The target was a bacterial cytochrome P460 domain-containing protein.

Target sequence: MRRTLVLVALALVAQVARAQSEVPPRRKGPLLAWLKAGTYRASYAAEPAVHVSSSGAHGMNVRTFYDPILADDLRAGRTVFHKGAAMVKELYFGGTQQVIGYSVMTKVRRRSGAAGRGWLFYETLDGTNRGVSFGRGLPVCTGCHRSGVDYLRSGFRP

Starting minibinder sequence: MSDKEEFLDYIDAKLDKLFESVFKTFKKILEKHGVSEEDIEDFKDAMMEIEMKILDIFEDLLE

The predicted pose of the binder on its target:
């Protein structure tokens, strides 16, 4: 009986840890490790192919992945996304399938708020955490993103 | 819900200023003691995560 309770407890801890693996971590180190592990590719709704970026801000070629919350919000035509909505953009070296960087947005408040501080932004252009953009409502990010729907500039088609 | 959003924006702005001030002081202390830039950045990230947890609590309480 005691051994069975211990095994059940260990299983429950493992289930909680696995569930958390689908949410972008809120600190740079774990976030970059999570991105490189690529686990979001299994559960996020992906653009069908790598394509040329419509903006110069993210460089060359990109492919965007939308978490289930954000994908459902976009399918429903919402103009204010639910807290926990997340987007991962893979940045590609020109003409290849080699990921060289990442851009991430995570909705950390129910509303975007003043200056978009309801969004946590992250961007690495070289796959390292040296010189990255990381923070809530970063002006370098919101300068373009505030023209989007609830700070999201998306070509998502359900 | 406008009053709730205005209050959360107020608290967010105040927490941001508080955490910025605390971090600036701790950064000077850490630099004086030879702490690496990488470890100082890790500390900054930990403070920002704490700030977001506090905002989560306020947002839940105001529901």
């Amino acid at each position: 009986m005691r051994r069975t309770l211990v095994l059940v407890a260990l299983a429950l801890v493992a289930q909680v840890a696995r569930a958390q693996s689908e949410v972008p971590p809120r600190r740079k180190g774990p976030l970059l490790a999570w991105l490189k592990a690529g686990t979001y590719r299994a559960s996020y709704a992906a653009e069908p192919a790598v394509h040329v970026s419509s903006s110069g801000a993210h460089g060359m070629n990109v492919r965007t992945f939308y978490d289930p919350i954000l994908a459902d919000d976009l399918r429903a035509g919402r103009t204010v996304f639910h807290k926990g909505a997340a987007m991962v953009k893979e940045l590609y070296f020109g003409g290849t399938q080699q990921v060289i960087g990442y851009s991430v947005m995570t909705k950390v408040r129910r509303r975007s708020g003043a200056a978009g501080r309801g969004w946590l932004f992250y961007e690495t252009l070289d796959g390292t955490n040296r010189g990255v953009s990381f923070g809530r409502g970063l002006p370098v990010c919101t300068g373009c993103h505030r023209s989007g729907v609830d700070y999201l500039r998306s070509g998502f088609r359900p | 819900m406008s009053d709730k959003e205005e209050f959360l924006d107020y608290i967010d702005a105040k927490l941001d200023k508080l955490f910025e001030s605390v971090f600036k002081t701790f950064k000077k202390i850490l630099e004086k003691h030879g702490v690496s830039e990488e470890d100082i950045e890790d500390f900054k990230d930990a403070m920002m995560e704490i700030e977001m947890k506090i905002l989560d609590i306020f947002e839940d309480l105001l529901e």

All structures and binding effects described here were computed rather than measured, so however plausible, they remain predictions.

The first design carried E41→R in the binder's second helix and ranked about level with the starting sequence, which stayed the baseline. E41 had formed a salt bridge with target K28, whereas the arginine found no lasting partner. Neighbouring binder D42 took up a bridge to K28, which may have made up for the loss.

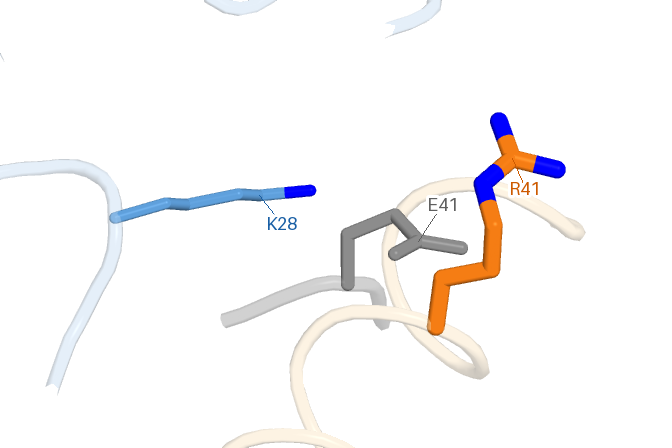
E41→R beside target K28, with the old side chain in gray, the new one in orange and target residues in blue. Throughout, dashed lines are the polar contacts of just the one model drawn; the description keeps to bonds found in a majority of the models.

Combining D9→S and D12→S in the first helix with E51→Q in the second was predicted to diminish binding severely. In the baseline, D9 had paired with target R109, D12 with target R109, R117 and R136, and E51 with R117 and R136. The variant could not be placed reliably on the target. Removing so much negative charge opposite these arginines was a likely cause, though no single replacement could be blamed.

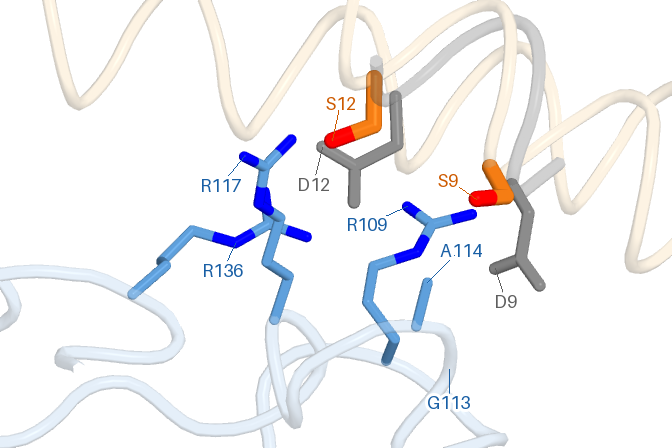
D12→S and D9→S, shown with target R109, R117 and R136.

A design with E5→R in the first helix and E49→A and E59→Y in the second ranked far worse than the baseline. E5 had rested against target R111, E49 had bridged to target R27, and E59 had joined target K83 and R110 through salt bridges, with backbone hydrogen bonding to R110 as well. No dependable binding geometry emerged. Each replacement made the binder less negative, which probably suited this basic surface poorly.

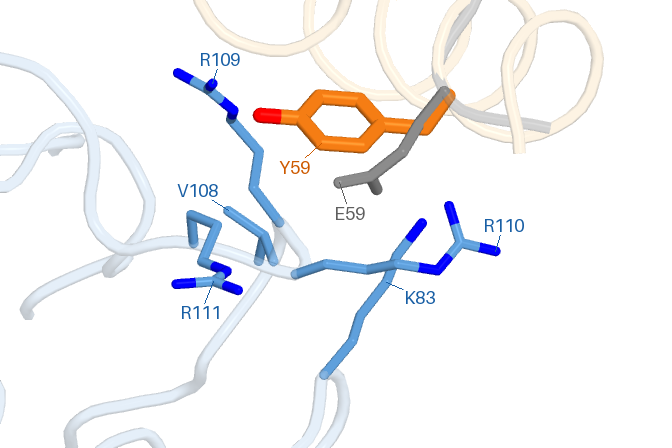
E59→Y, with the variant overlaid on the baseline's pose, near target K83, R109 and R110.

With M48→Q in the second helix, predicted binding was essentially unchanged. The methionine had lain against target L120, F134 and G135, a nonpolar patch on the strands, while the glutamine only grazed F134 and G135. Close hydrophobic packing from this position therefore seemed dispensable. The baseline kept its methionine.

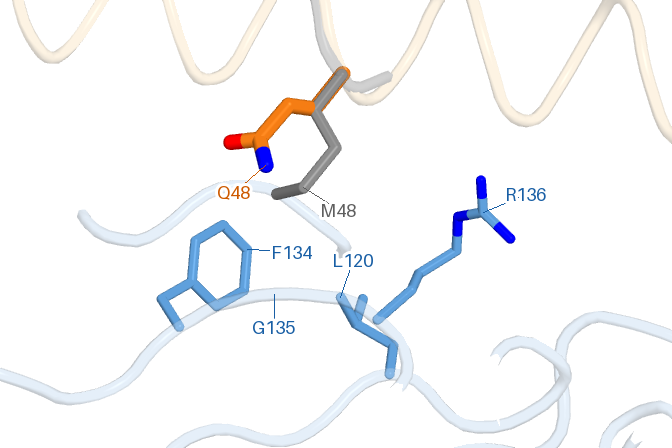
M48→Q alongside target L120, F134, G135 and R136.

The replacement E49→R, in the second helix, underperformed in silico. The new side chain still lay against target R27, but a salt bridge had become a close meeting of positive charges, making repulsion a reasonable explanation. Binder D45 also lost its packing and backbone hydrogen bond with target K28, and binder E51 its bridge to target R117.

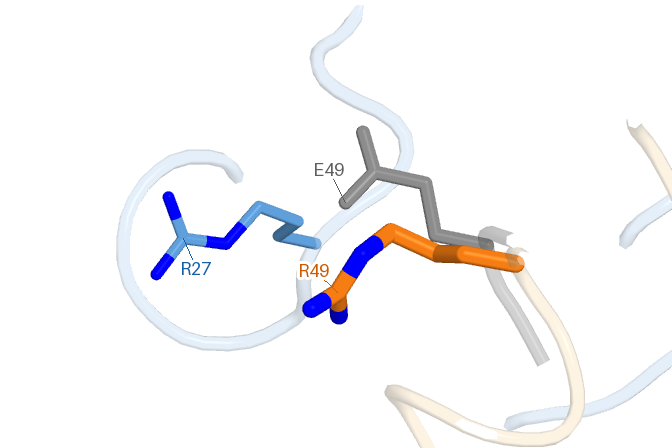
E49→R next to target R27.

Together, E5→D and D16→N in the first helix and A46→I in the second were predicted to boost binding, and this design became the baseline. Where E5 had simply leaned on target R111, the shorter D5 formed a salt bridge with it. N16 stayed against target R117 but gave up the charge pairing, and I46, like the alanine, hardly reached target R27. Binder L8 and D12 gained packing against target R109 and R117, respectively. The new bridge may have helped, but its contribution was never isolated.

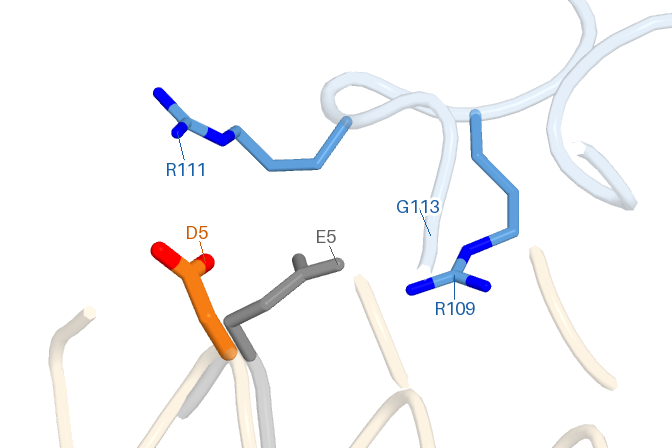
E5→D with target R109, R111 and G113.

L55→K, in the second helix, was predicted to destabilize the complex greatly. The leucine had made only glancing contact with target R136, but the lysine brought a positive charge close to both R136 and target R117. Binder E51 lost its bridge to R136, and the recently gained packing by binder L8 and D12 disappeared. Repulsion apparently outweighed a new bridge between binder E59 and target R109, suggesting that even a position with little contact can be sensitive to charge.

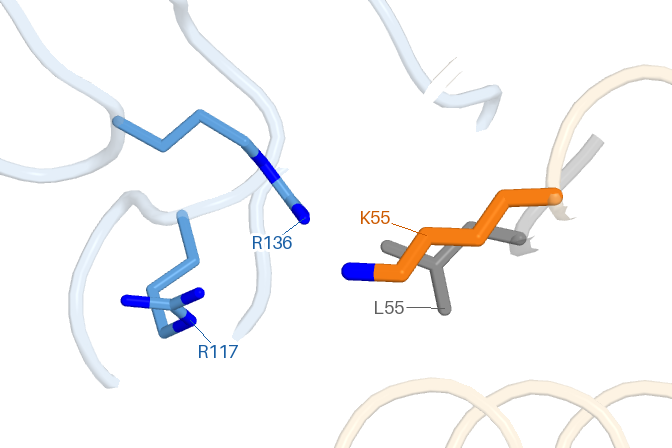
L55→K facing target R117 and R136.

The second-helix combination of M48→F, E49→D and D56→E was inferior by the score. F48 kept contact with target L120 but traded target F134 and G135 for R136. D49 retained the bridge to target R27 without the packing, and E56 paired with target R26 as well as K83. Meanwhile, binder D45 lost its salt bridge, hydrogen bond and packing with target K28. That loss may have mattered, although it could not be traced to any one replacement.

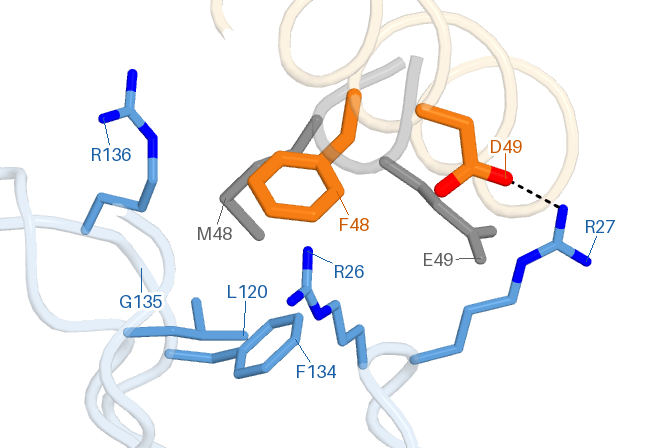
M48→F and E49→D among target R27, L120, F134, G135 and R136.

A design with L8→M in the first helix outperformed the baseline in silico and took its place. The leucine had sat against target R109, whereas the methionine only brushed it, and binder D12 stopped packing against target R117. With no new interaction appearing, the contacts did not explain the improvement.

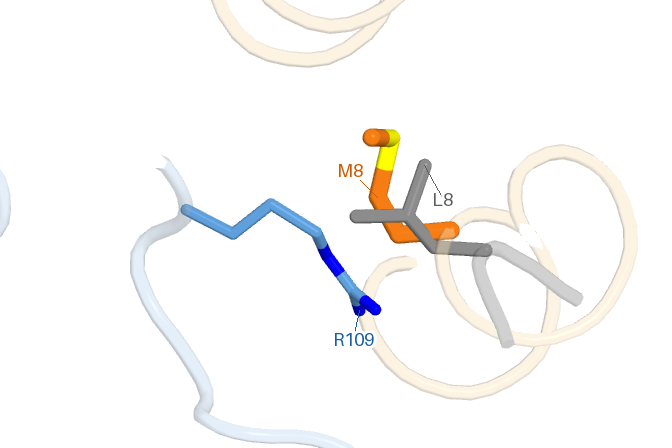
L8→M near target R109.

A13→S, also in the first helix, made little difference to the ranking and was not kept. Alanine and serine alike sat at the very edge of contact with target R117, so the added hydroxyl seemed to find nothing useful to do.

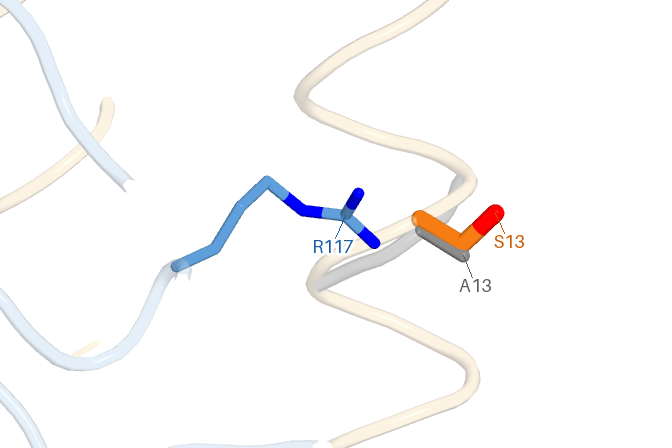
A13→S beside target R117.

Making M52→F and E59→V in the second helix along with E63→D in the terminal loop was predicted to diminish binding sharply. F52 touched the same target residues as the methionine: R26, V108, L120 and R136. V59, however, lost the glutamate's salt bridge to target K83, its packing against target R109 and R110, and its hydrogen bond to the R110 backbone. The shorter D63 let go of R110 too. These losses at the binder's C-terminal end offered the likeliest explanation, though a cost from the bulkier F52 could not be excluded.

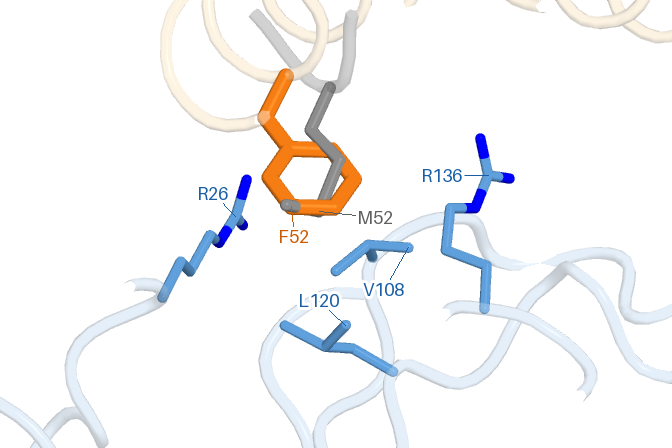
M52→F surrounded by target R26, V108, L120 and R136.

The design bearing D45→T in the second helix ranked worse. Threonine still rested on target K28 and F134, but it lacked the aspartate's salt bridge to K28, its hydrogen bond to the K28 backbone and its contact with target R27. This suggested that the carboxylate supplied something that packing alone could not.

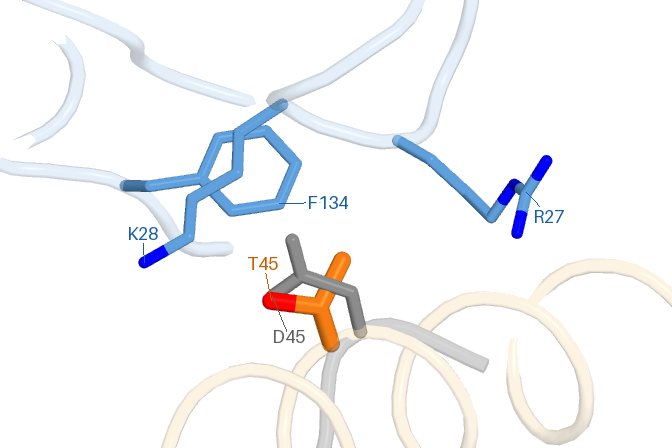
D45→T with target R27, K28 and F134.

K4→N and H33→L in the first helix, joined by E49→Y in the second, performed on a par with the baseline in silico and were not carried forward. Positions 4 and 33 had no persistent contact with the target before or after. Y49 gave up the bridge to target R27 but lay against both R27 and R26, as aromatic rings often do with arginines. Binder D45 moved its salt bridge from target K28 to R27 and came away from target F134.

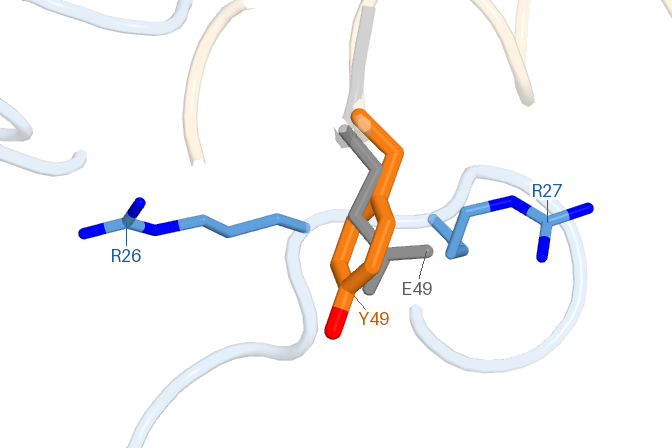
E49→Y next to target R26 and R27.

E20→N, in the first helix, left the predicted stability of the complex about the same, and the baseline stood. Neither side chain engaged the target steadily. Losing this acid at no evident cost suggested that the placement of negative charges mattered more than net charge alone.

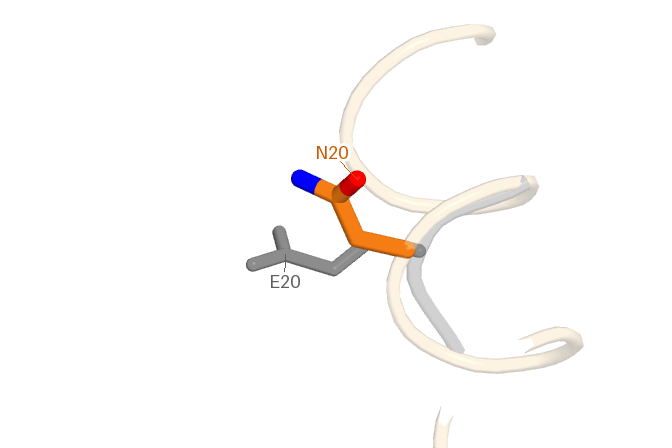
E20→N, with no target residue near enough to be drawn.

On its own, E49→Y was comparable to the baseline by the score and was not adopted. The tyrosine again settled against target R26 and R27, and binder D45 again switched its bridge to R27, here losing its packing with target K28 and F134. The ring's contacts may have offset the missing charge pair, and the result implied that K4→N and H33→L together had contributed little.

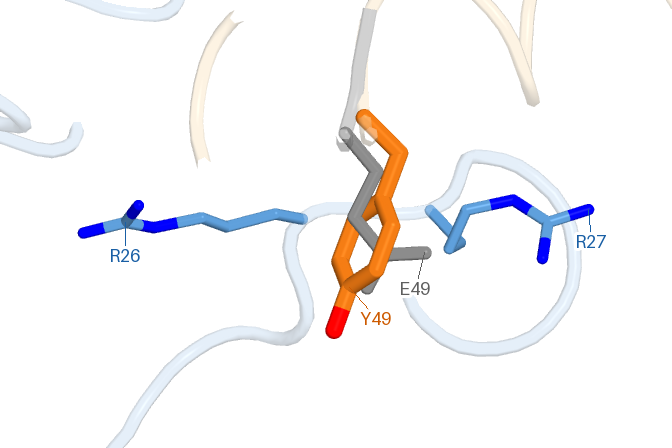
E49→Y as a single replacement, with target R26 and R27.

E59→P, late in the second helix, underperformed by a wide margin in silico. Proline only skimmed target K83, forfeiting the salt bridge there, the packing against target R109 and R110, and the hydrogen bond to the R110 backbone. Binder E63 also lost its bridge to R110. Gains elsewhere, including a bridge from binder D9 to target R111, evidently fell short. Proline may have disturbed the helix, but the similar losses in the V59 design pointed to the missing glutamate as a shared cause.

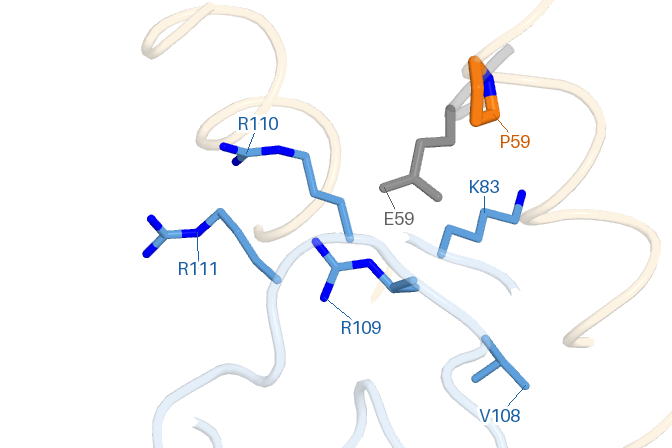
E59→P near target K83, R109 and R110.

With E49→M in the second helix, the design ranked about even with the baseline, which was retained. Like tyrosine, methionine lay along target R26 and R27 without a salt bridge. Binder D42 picked up a bridge to R27 and binder M48 gained packing against target L120 and G135, while binder D56 lost its bridge to R26. A sizeable neutral side chain thus appeared to be an adequate substitute for this glutamate.

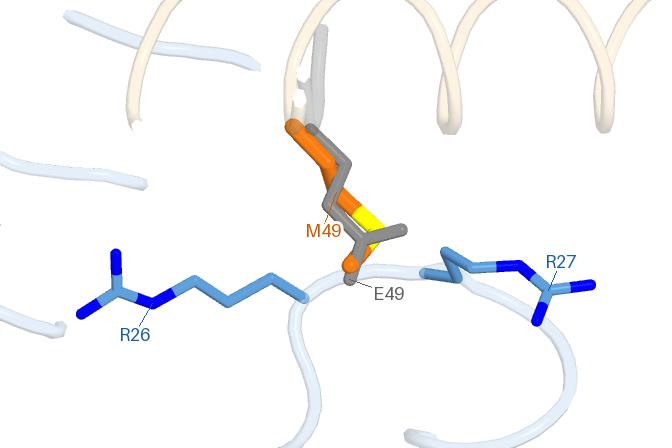
E49→M alongside target R26 and R27.

The best design overall carried E5→D, L8→M, D16→N and A46→I. It ranked far better than the starting sequence, and its interface was predicted with confidence.

Final sequence: MSDKDEFMDYIDAKLNKLFESVFKTFKKILEKHGVSEEDIEDFKDIMMEIEMKILDIFEDLLE

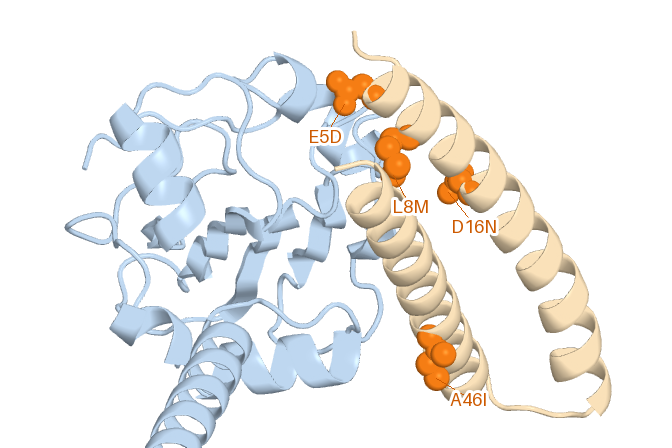
The whole final complex, with the target in pale blue, the binder in pale orange and side chains that differ from the start as orange spheres.

The predictions favored a binder that presented acids from both helices to the target's arginines and lysines. The clearest cases were glutamate at binder position 59, reaching target K83 and the R110 backbone, and aspartate at position 45, engaging target K28. Binder D9, D12 and E51, facing the target's R109, R117 and R136 cluster, and binder E63, at target R110, also looked worth keeping, though they were only changed in groups. Binder D5, N16 and I46 were favored as a set, and M8 for reasons the contacts left unclear.

Nonpolar requirements were less sharply defined. Binder M52 lay against target V108 and L120 but was never replaced alone, while position 48 accepted glutamine as readily as methionine. Position 49 did about equally well with glutamate, tyrosine or methionine, and positions 13, 20 and 41 tolerated the replacements tried. The predictions argued against positive charge at binder positions 49 and 55, against proline at 59, and against removing several target-facing acids at once.